Substitutions in an antibody Fv against a Chloroflexota DUF2007 domain-containing protein

Target sequence: MSWTYLITAPDQLIAEMWSELLSSYGVRARVRAGDTQSFLGVSAYPCRILVDEDDVDRAQELMKSELGVEFSDEP

Starting Fv sequence: VH: QVQLVQSGAEVKKPGASVKVSCKASGYNFKFNFTHWVRQAPGQGLEWMGWILPKYGKTNYAQKVQGRVTMTADTSTSTAYMDLRSLRSDDTAVYYCARYYFGQSLDVWGQGTTVTVSS VL: DIVMTQTPLSLSVTPGQPASISCKSSQSLLSSRGKNKLYWYLQKPGQPPQLLIYEASNRASGVPDRFSGSGSGTDFTLKISRVEAEDVGIYYCMQDLQDPLTFGQGTKVEIK

This is the structural model for those sequences.
């Protein structure tokens, strides 16, 4: 099991909601808040979501179908 | 097919309350924000707030804070907006809209006209 | 609150001619994910708003390619390469970078 970056959510509320959706489909997810010095407890700071490397494609499909999140490899 | 269907028009007197319903179909209502936006006659669009149905969490525009309550029934996929202590300047068409990350308010209900007159 | 300013507020266009609408925000709309959180809506007479452009430059599903969005940061433009009769209505820009969501004043486009 290897934790791999999936997506950065705009804030903690969104990150927790997305991780709960993934968990409800059996995809383990972790939320990593930014450096506390950089954000000092601000709820609007970006949060990273990590999943098992084997679940990345499945996680992306779920987030697109259930939440409309797009994963762009290109700018 | 993604769709939001709202309750019918209302005529109210100042001081009354109105509760508008918004029935969602075709998407995961529980995990997606529902926003409320109103439009006074001949005027632009004014955001009123949102609800996240899974948690019942809300955020309200300052102008209506204290007078509005947004709720959701996940078993019927229906959002509600209750506006109390109505004033004549609350006369507007009230819209619900689905928030989808990336596309934002991408699907709107048909609107509910609320008229507040003495 | 982020203030959204549209110009012009009214536009009268000969069918088949181009139209351009400007939207300026009081602060940058660039998100932490590198997306401009700027949206364009058309509200045709008697209808709810409909999404035309999301994240500044992407056309929503079913939107004709004569509509294009551009811009970044604080300055954004909607262009209609050839205005048709069905394009009449009020165009709004909107930001969803932060609550409260805020709209421009609207630009009424009509055929002359």
């Amino acid at each position: 099991m290897s934790w791999t970056y999936l997506i950065t959510a705009p804030d903690q509320l969104i990150a927790e909601m997305w991780s709960e959706l993934l968990s409800s489909y059996g995809v383990r997810a972790r939320v990593r808040a930014g450096d506390t010095q950089s954000f000092l407890g601000v709820s609007a700071y970006p949060c990273r979501i990590l999943v098992d490397e084997d679940d990345v494609d499945r996680a992306q499909e779920l987030m697109k179908s259930e939440l409309g999140v797009e994963f762009s490899d290109e700018p | 097919q993604v769709q939001l269907v709202q309750s019918g028009a209302e005529v109210k007197k100042p001081g009354a309350s109105v509760k508008v319903s918004c029935k969602a179909s075709g998407y995961n209502f529980k995990f997606n924000f529902t926003h409320w936006v109103r439009q006074a006659p001949g005027q632009g669009l004014e955001w009123m707030g949102w609800i996240l149905p899974k948690y019942g969490k809300t955020n309200y525009a300052q102008k209506v804070q204290g007078r509005v309550t947004m709720t959701a029934d996940t078993s019927t996929s229906t959002a509600y907006m209750d506006l109390r202590s109505l004033r004549s300047d609350d006369t507007a068409v009230y819209y619900c809209a689905r928030y989808y990350f990336g596309q934002s308010l991408d699907v709107w209900g048909q609107g509910t006209t609320v008229t507040v007159s003495s | 609150d982020i203030v959204m300013t549209q110009t012009p507020l009214s536009l009268s266009v000969t069918p088949g001619q181009p139209a351009s609408i400007s939207c300026k925000s009081s602060q940058s709309l660039l998100s932490s994910r590198g997306k401009n959180k700027l949206y364009w809506y058309l509200q045709k007479p008697g209808q709810p708003p409909q999404l035309l452009i999301y994240e500044a430059s992407n056309r929503a599903s079913g939107v004709p390619d004569r509509f294009s969005g551009s811009g970044s940061g604080t300055d954004f433009t909607l262009k209609i390469s050839r205005v048709e009769a069905e394009d009449v209505g009020i165009y709004y820009c909107m930001q969803d970078l932060q609550d409260p969501l805020t709209f421009g004043q609207g630009t009424k486009v009509e055929i002359k």

The target is a DUF2007 domain-containing protein from Chloroflexota, possibly just one domain of it. The site comprises helical residues L13, I14, E16, M17, W18, E20, L21, S24, Y25, E66 and L67, and loop residues G68, V69 and E70. All structures and binding effects described here are computed, and none is measured.

Antibody residues are marked heavy or light, and unmarked residues belong to the target. Numbering runs sequentially along each chain. Each mutant is built on and compared with the parent sequence, the best design so far, which changes only when a mutant ranks higher.

Q: Light R33, in CDR-L1, lies against I7 and T8 and hydrogen-bonds to the T8 backbone. How does light R33V fare?

A: It ranks higher and becomes the parent sequence. Valine keeps only the packing against T8, while heavy F31 gains contact with M17. The arginine's hydrogen bond appears dispensable, and a compact side chain may suit this spot better than a long, flexible, charged one.

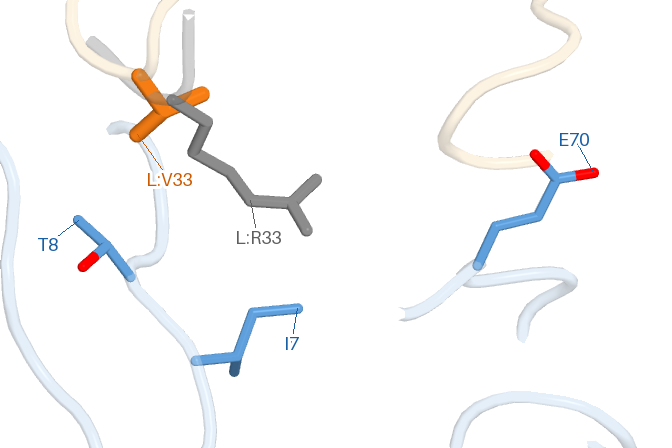
Light R33V near I7, T8 and E70, with the old side chain gray, the new one orange and target residues blue. Throughout, dashed lines are the polar contacts of just the one model drawn; the description keeps to bonds found in a majority of the models.

Q: Heavy N32, in CDR-H1, hydrogen-bonds to the E66 backbone, and heavy Y100, in CDR-H3, rests on L67 and G68. What does heavy N32H/Y100L do?

A: The pair is predicted to be damaging. Histidine keeps the backbone bond and adds contact with L67, while leucine touches only G68. Light V33 loses T8, and light Y54 loses E70. These distant losses suggest a shift in how the Fv sits, though either substitution could be responsible.

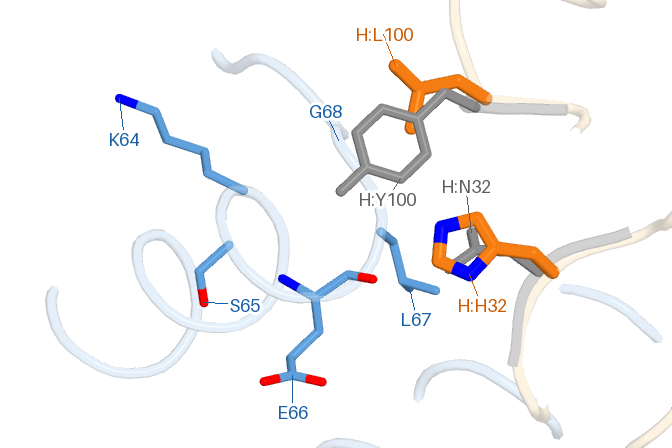
Heavy N32H/Y100L beside target residues K64 through G68.

Q: Light Y54, a framework residue, packs against E70 and hydrogen-bonds to it. What follows from light Y54H?

A: The substitution is predicted to be tolerated, ranking about level with the parent sequence, and is not kept. Histidine makes no lasting target contact, and heavy F31 picks up E20. The tyrosine's hold on E70 may be worth little, as is common for polar contacts that compete with water.

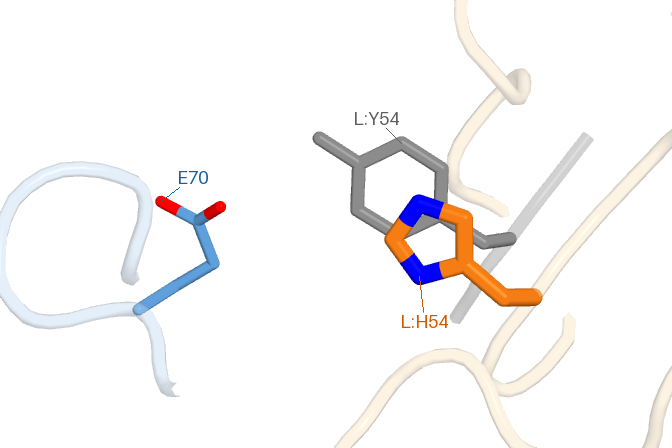
Light Y54H with target residue E70.

Q: Heavy Y55, in CDR-H2, touches L13, M17 and E20 and hydrogen-bonds to E20, while heavy Y100 covers L67 and G68. Where does heavy Y55F/Y100A rank?

A: It ranks far lower. Phenylalanine still meets M17 and E20 but loses L13 and the hydrogen bond, and alanine only grazes L67. Light Y54 lets go of E70, although heavy N28 gains packing against E66 and heavy F31 against E20. Lost bulk over L67 and G68 is a plausible cost, but it cannot be separated from the missing hydroxyl at heavy 55.

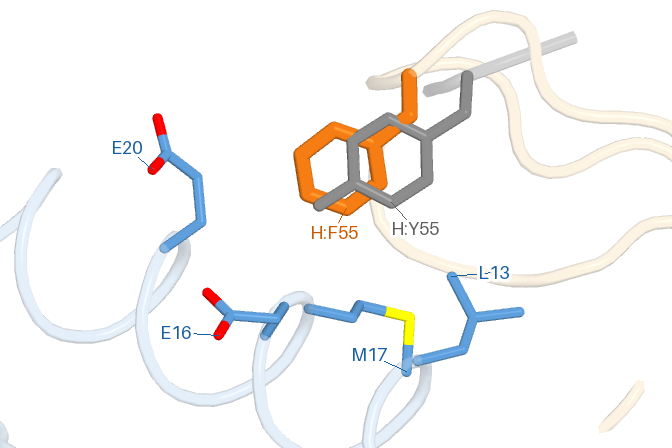
Heavy Y55F among target residues L13, E16, M17 and E20.

Q: Heavy N28, in CDR-H1, hydrogen-bonds to E66. Heavy F101, in CDR-H3, sits against W18 and V69 and shares a backbone-to-backbone hydrogen bond with L67. How does heavy N28Y/F101L compare?

A: This mutant is predicted to be severely damaging. The Fv cannot be placed reliably on the target, so its new contacts are unknown. Leucine may fit against W18 less well than a flat ring, or tyrosine may be too large beside E66.

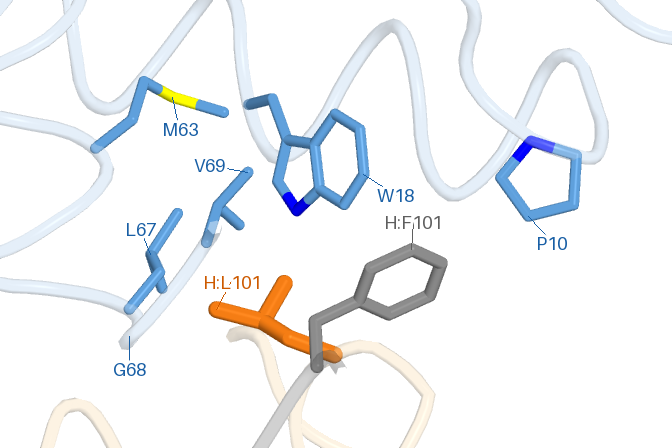
Heavy F101L with target residues including W18, L67 and V69.

Q: Heavy F33, in CDR-H1, contacts I14, and heavy Y55 spans L13, M17 and E20. What is the effect of heavy F33S/Y55S?

A: The mutant ranks far below the parent sequence, and no dependable model of the complex emerges. Two serines probably leave much of the helix's nonpolar face uncovered, though the share due to each is unknown.

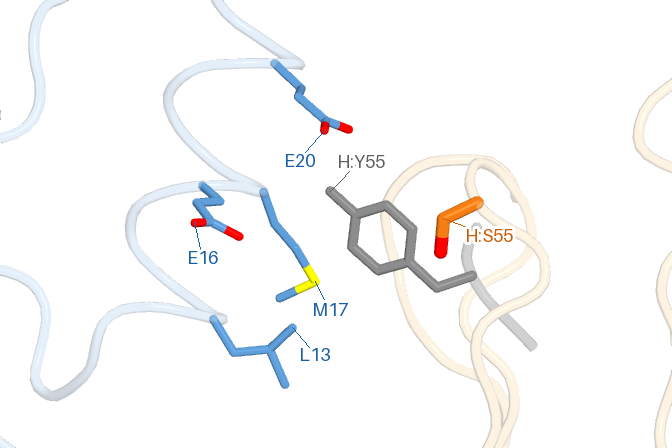
Heavy Y55S with target residues L13, E16, M17 and E20.

Q: Heavy N32 bonds to the E66 backbone, and heavy K57, in CDR-H2, leans on L13. What happens with heavy N32H/K57Q?

A: It ranks far lower, and its position on the target is uncertain. Heavy N32H has now appeared in two lower-ranking mutants, which casts suspicion on it. Glutamine may also offer L13 less nonpolar surface than the long stem of lysine does.

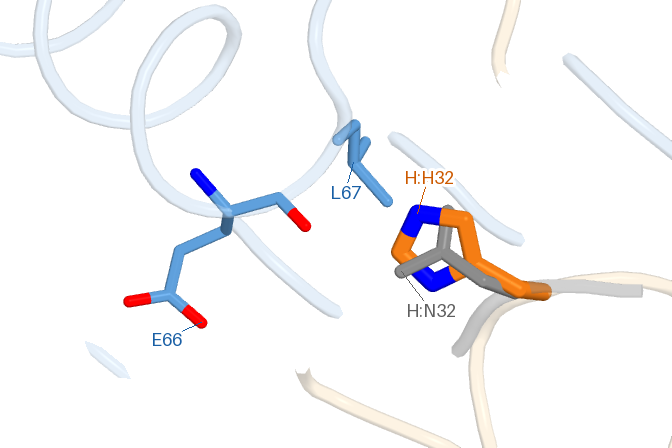
Heavy N32H beside target residues E66 and L67.

Q: Heavy F101 touches W18 and V69 and bonds through its backbone to L67. How does heavy F101T fare on its own?

A: Threonine is predicted to be damaging. It still reaches W18 and V69, but the backbone bond to L67 disappears. A side chain can influence where its own backbone lies, so the phenyl ring may help seat the loop for that bond.

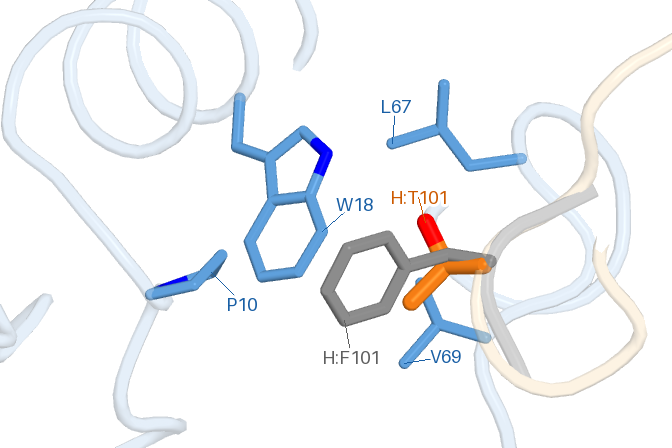
Heavy F101T among target residues P10, W18, L67 and V69.

Q: What about heavy F101N, which replaces the same ring against W18 and V69 with an amide?

A: This mutant ranks far lower than the parent sequence, with no trustworthy bound arrangement. Burying a polar amide among nonpolar residues is likely to be costly. Together, the two single substitutions suggest that this position favors a large hydrophobic side chain.

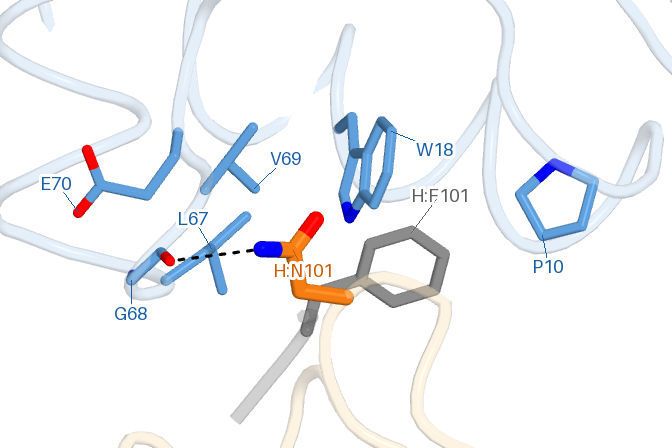
Heavy F101N with target residues P10, W18 and L67 through E70.

Q: In CDR-H2, heavy L52 touches M17, and heavy K54 lies along E20 and forms a salt bridge with it. Where does heavy L52W/K54Q rank?

A: It ranks far lower, and the modelled complex is too uncertain to reveal contacts. Tryptophan may crowd M17. Glutamine also gives up the charge needed for the salt bridge, but this pair cannot show whether that matters.

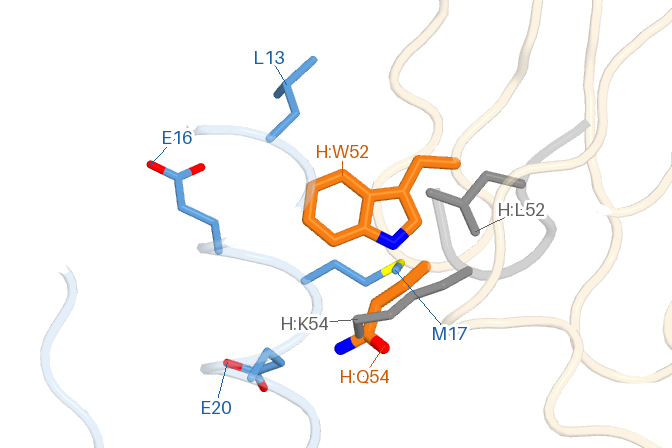
Heavy L52W/K54Q near target residues L13, E16, M17 and E20.

Q: In CDR-H3, heavy Y100 rests on L67 and G68, while heavy Q103 only brushes E70. What does heavy Y100L/Q103Y do?

A: The combination is predicted to be damaging. Leucine retains both L67 and G68, and the new tyrosine hydrogen-bonds to E70, while light Y54 loses its bond and packing there. E70 seems merely to trade partners, and the contacts do not clearly explain the decline.

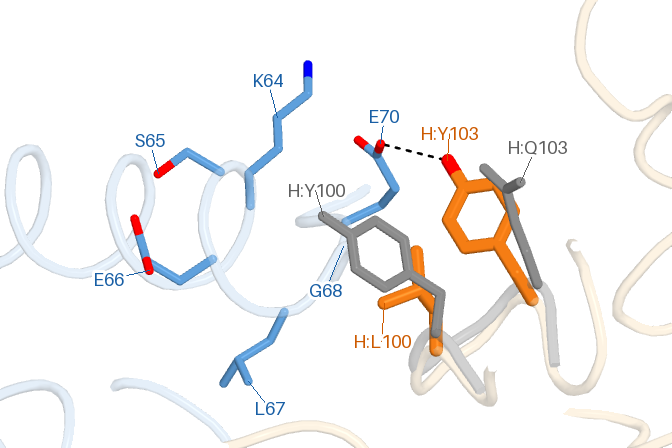
Heavy Y100L/Q103Y with target residues K64 through G68 and E70.

Q: Heavy N32 bonds to the E66 backbone, and heavy L52 meets M17. How does heavy N32R/L52F compare?

A: Far lower is where this mutant ranks, and no reliable binding orientation is found. Both substitutions enlarge residues that already touch the target, so crowding at either position is a reasonable guess.

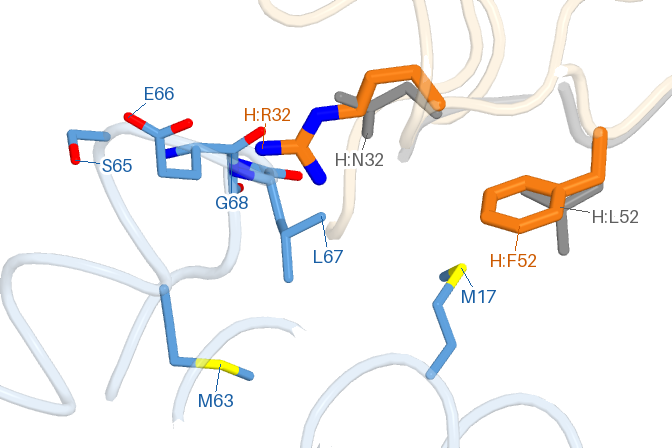
Heavy N32R/L52F laid onto the parent sequence's pose, near target residues including M17, E66 and L67.

Q: Heavy N32 hydrogen-bonds to the E66 backbone, and light Y54 to E70. What follows from heavy N32D/light Y54F?

A: The pair is predicted to be highly damaging, and its contacts cannot be assigned with confidence. Since light Y54H gives up E70 at no evident cost, aspartate is the likelier cause, although it is not tested alone. It lacks asparagine's hydrogen-bond donor and would bring a negative charge close to E66.

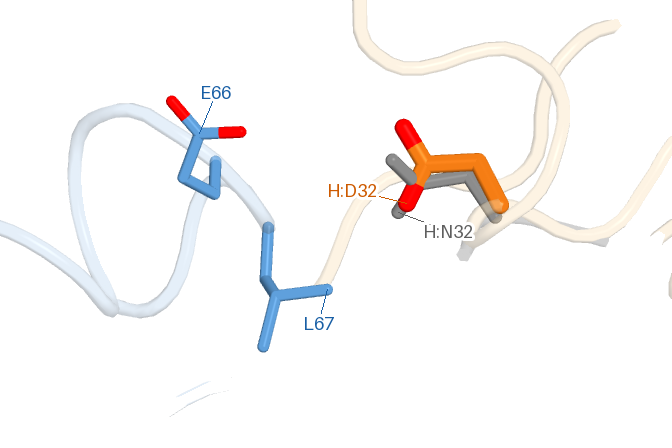
Heavy N32D laid onto the parent sequence's pose, beside target residues E66 and L67.

Q: Heavy F33 lies against I14. What is the effect of heavy F33E?

A: This substitution alone ranks far lower and leaves the Fv without a convincing placement. Glutamate removes a nonpolar partner for I14 and would have to shed water to take its place, which probably explains the loss.

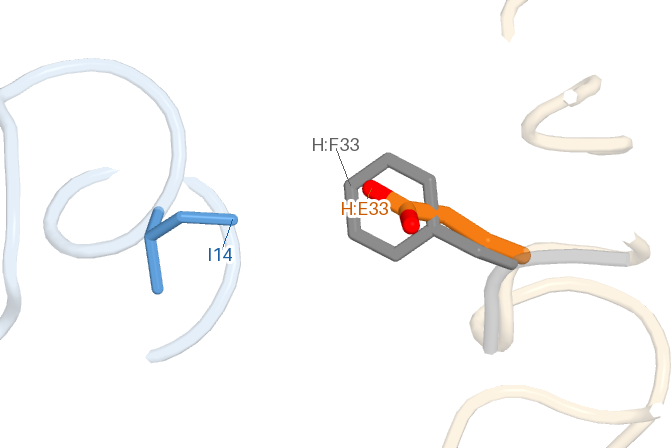
Heavy F33E laid onto the parent sequence's pose, next to target residue I14.

Q: Heavy K54 packs against E20 and makes a salt bridge with it, and heavy Y100 covers L67 and G68. How does heavy K54L/Y100L fare?

A: The pair is predicted to be strongly advantageous, and both substitutions join light R33V in the parent sequence. Heavy L54 contacts M17 as well as E20, and heavy L100 keeps L67 and G68. Heavy Y55 moves its hydrogen bond from E20 to the E16 backbone, heavy F31 gains E20, and heavy F101 adds packing against L67, while light V33 leaves T8.

Nonpolar cover over M17 may be worth more than an exposed salt bridge. The other mutants carrying heavy Y100L rank lower, which hints at a role for heavy K54L, but neither is tested alone and the gain belongs to the pair.

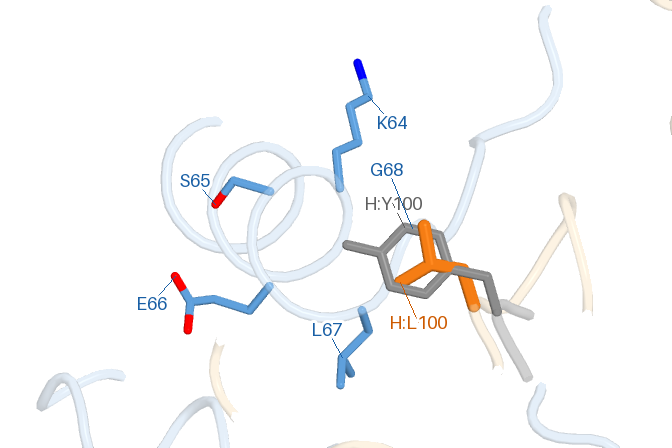
Heavy Y100L beside target residues K64 through G68.

Q: Heavy N32 still bonds to the E66 backbone, while light D99, in CDR-L3, has no persistent target contact. Where does heavy N32H/light D99E rank?

A: It ranks lower than the new parent sequence. Histidine keeps the bond and adds L67, and light E99 remains without a stable contact. Heavy F101 loses I14, M17 and its backbone bond to L67 while gaining P10, and heavy F33 and heavy L52 pick up L13. Histidine pressing on L67 may unseat heavy F101, although an effect of the light substitution cannot be excluded.

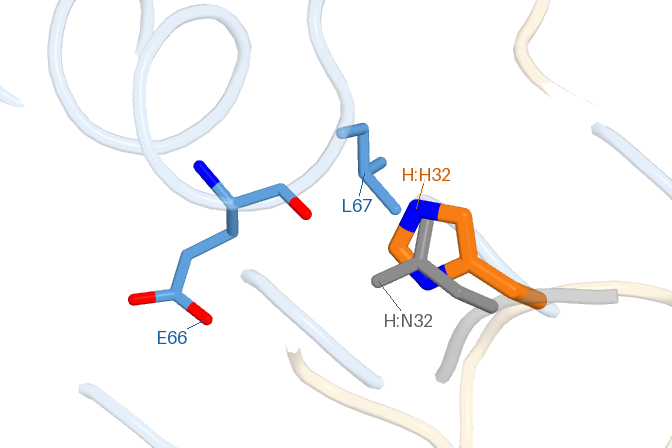
Heavy N32H with target residues E66 and L67.

The best design overall carries heavy K54L/Y100L and light R33V. It ranks far higher than the starting Fv, and its interface is predicted with confidence.

Final Fv sequence: VH: QVQLVQSGAEVKKPGASVKVSCKASGYNFKFNFTHWVRQAPGQGLEWMGWILPLYGKTNYAQKVQGRVTMTADTSTSTAYMDLRSLRSDDTAVYYCARYLFGQSLDVWGQGTTVTVSS VL: DIVMTQTPLSLSVTPGQPASISCKSSQSLLSSVGKNKLYWYLQKPGQPPQLLIYEASNRASGVPDRFSGSGSGTDFTLKISRVEAEDVGIYYCMQDLQDPLTFGQGTKVEIK

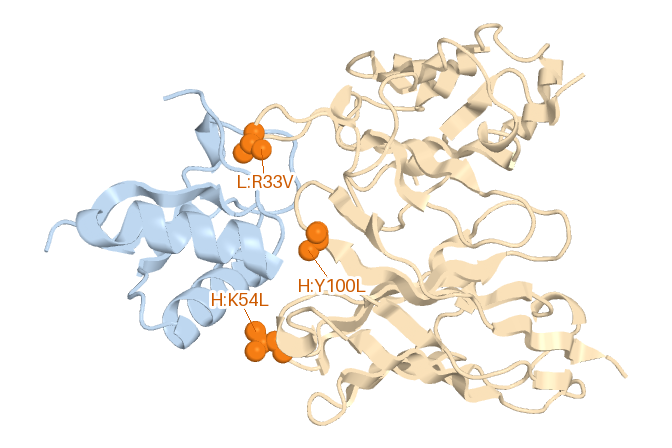
The whole final complex, with the target pale blue, the Fv pale orange and side chains that differ from the start as orange spheres.

The predictions favor a largely nonpolar interface carried by the heavy chain. Heavy F101 reaches I14, M17, W18, L67 and V69 and bonds to the L67 backbone, while heavy F33 covers I14. Single substitutions support keeping both rings. Heavy F31, L52, L54 and Y55 gather around the target's M17, and heavy K57 rests on L13. Leucines at heavy 54 and 100 are favored together, even at the price of a salt bridge, and valine is preferred to arginine at light 33.

Among the polar contacts, heavy N28 and heavy N32 offer E66 small neutral amides. Every mutant replacing either ranks lower, though always alongside another substitution. The bond from light Y54 to E70 appears optional, and light E55 sits near the like charge of E70 with untested consequences. The predictions argue against small or polar side chains at heavy 33 and 101 and, less certainly, against bulky rings at heavy 52, larger or charged residues at heavy 32, alanine at heavy 100 and removal of the tyrosine at heavy 55.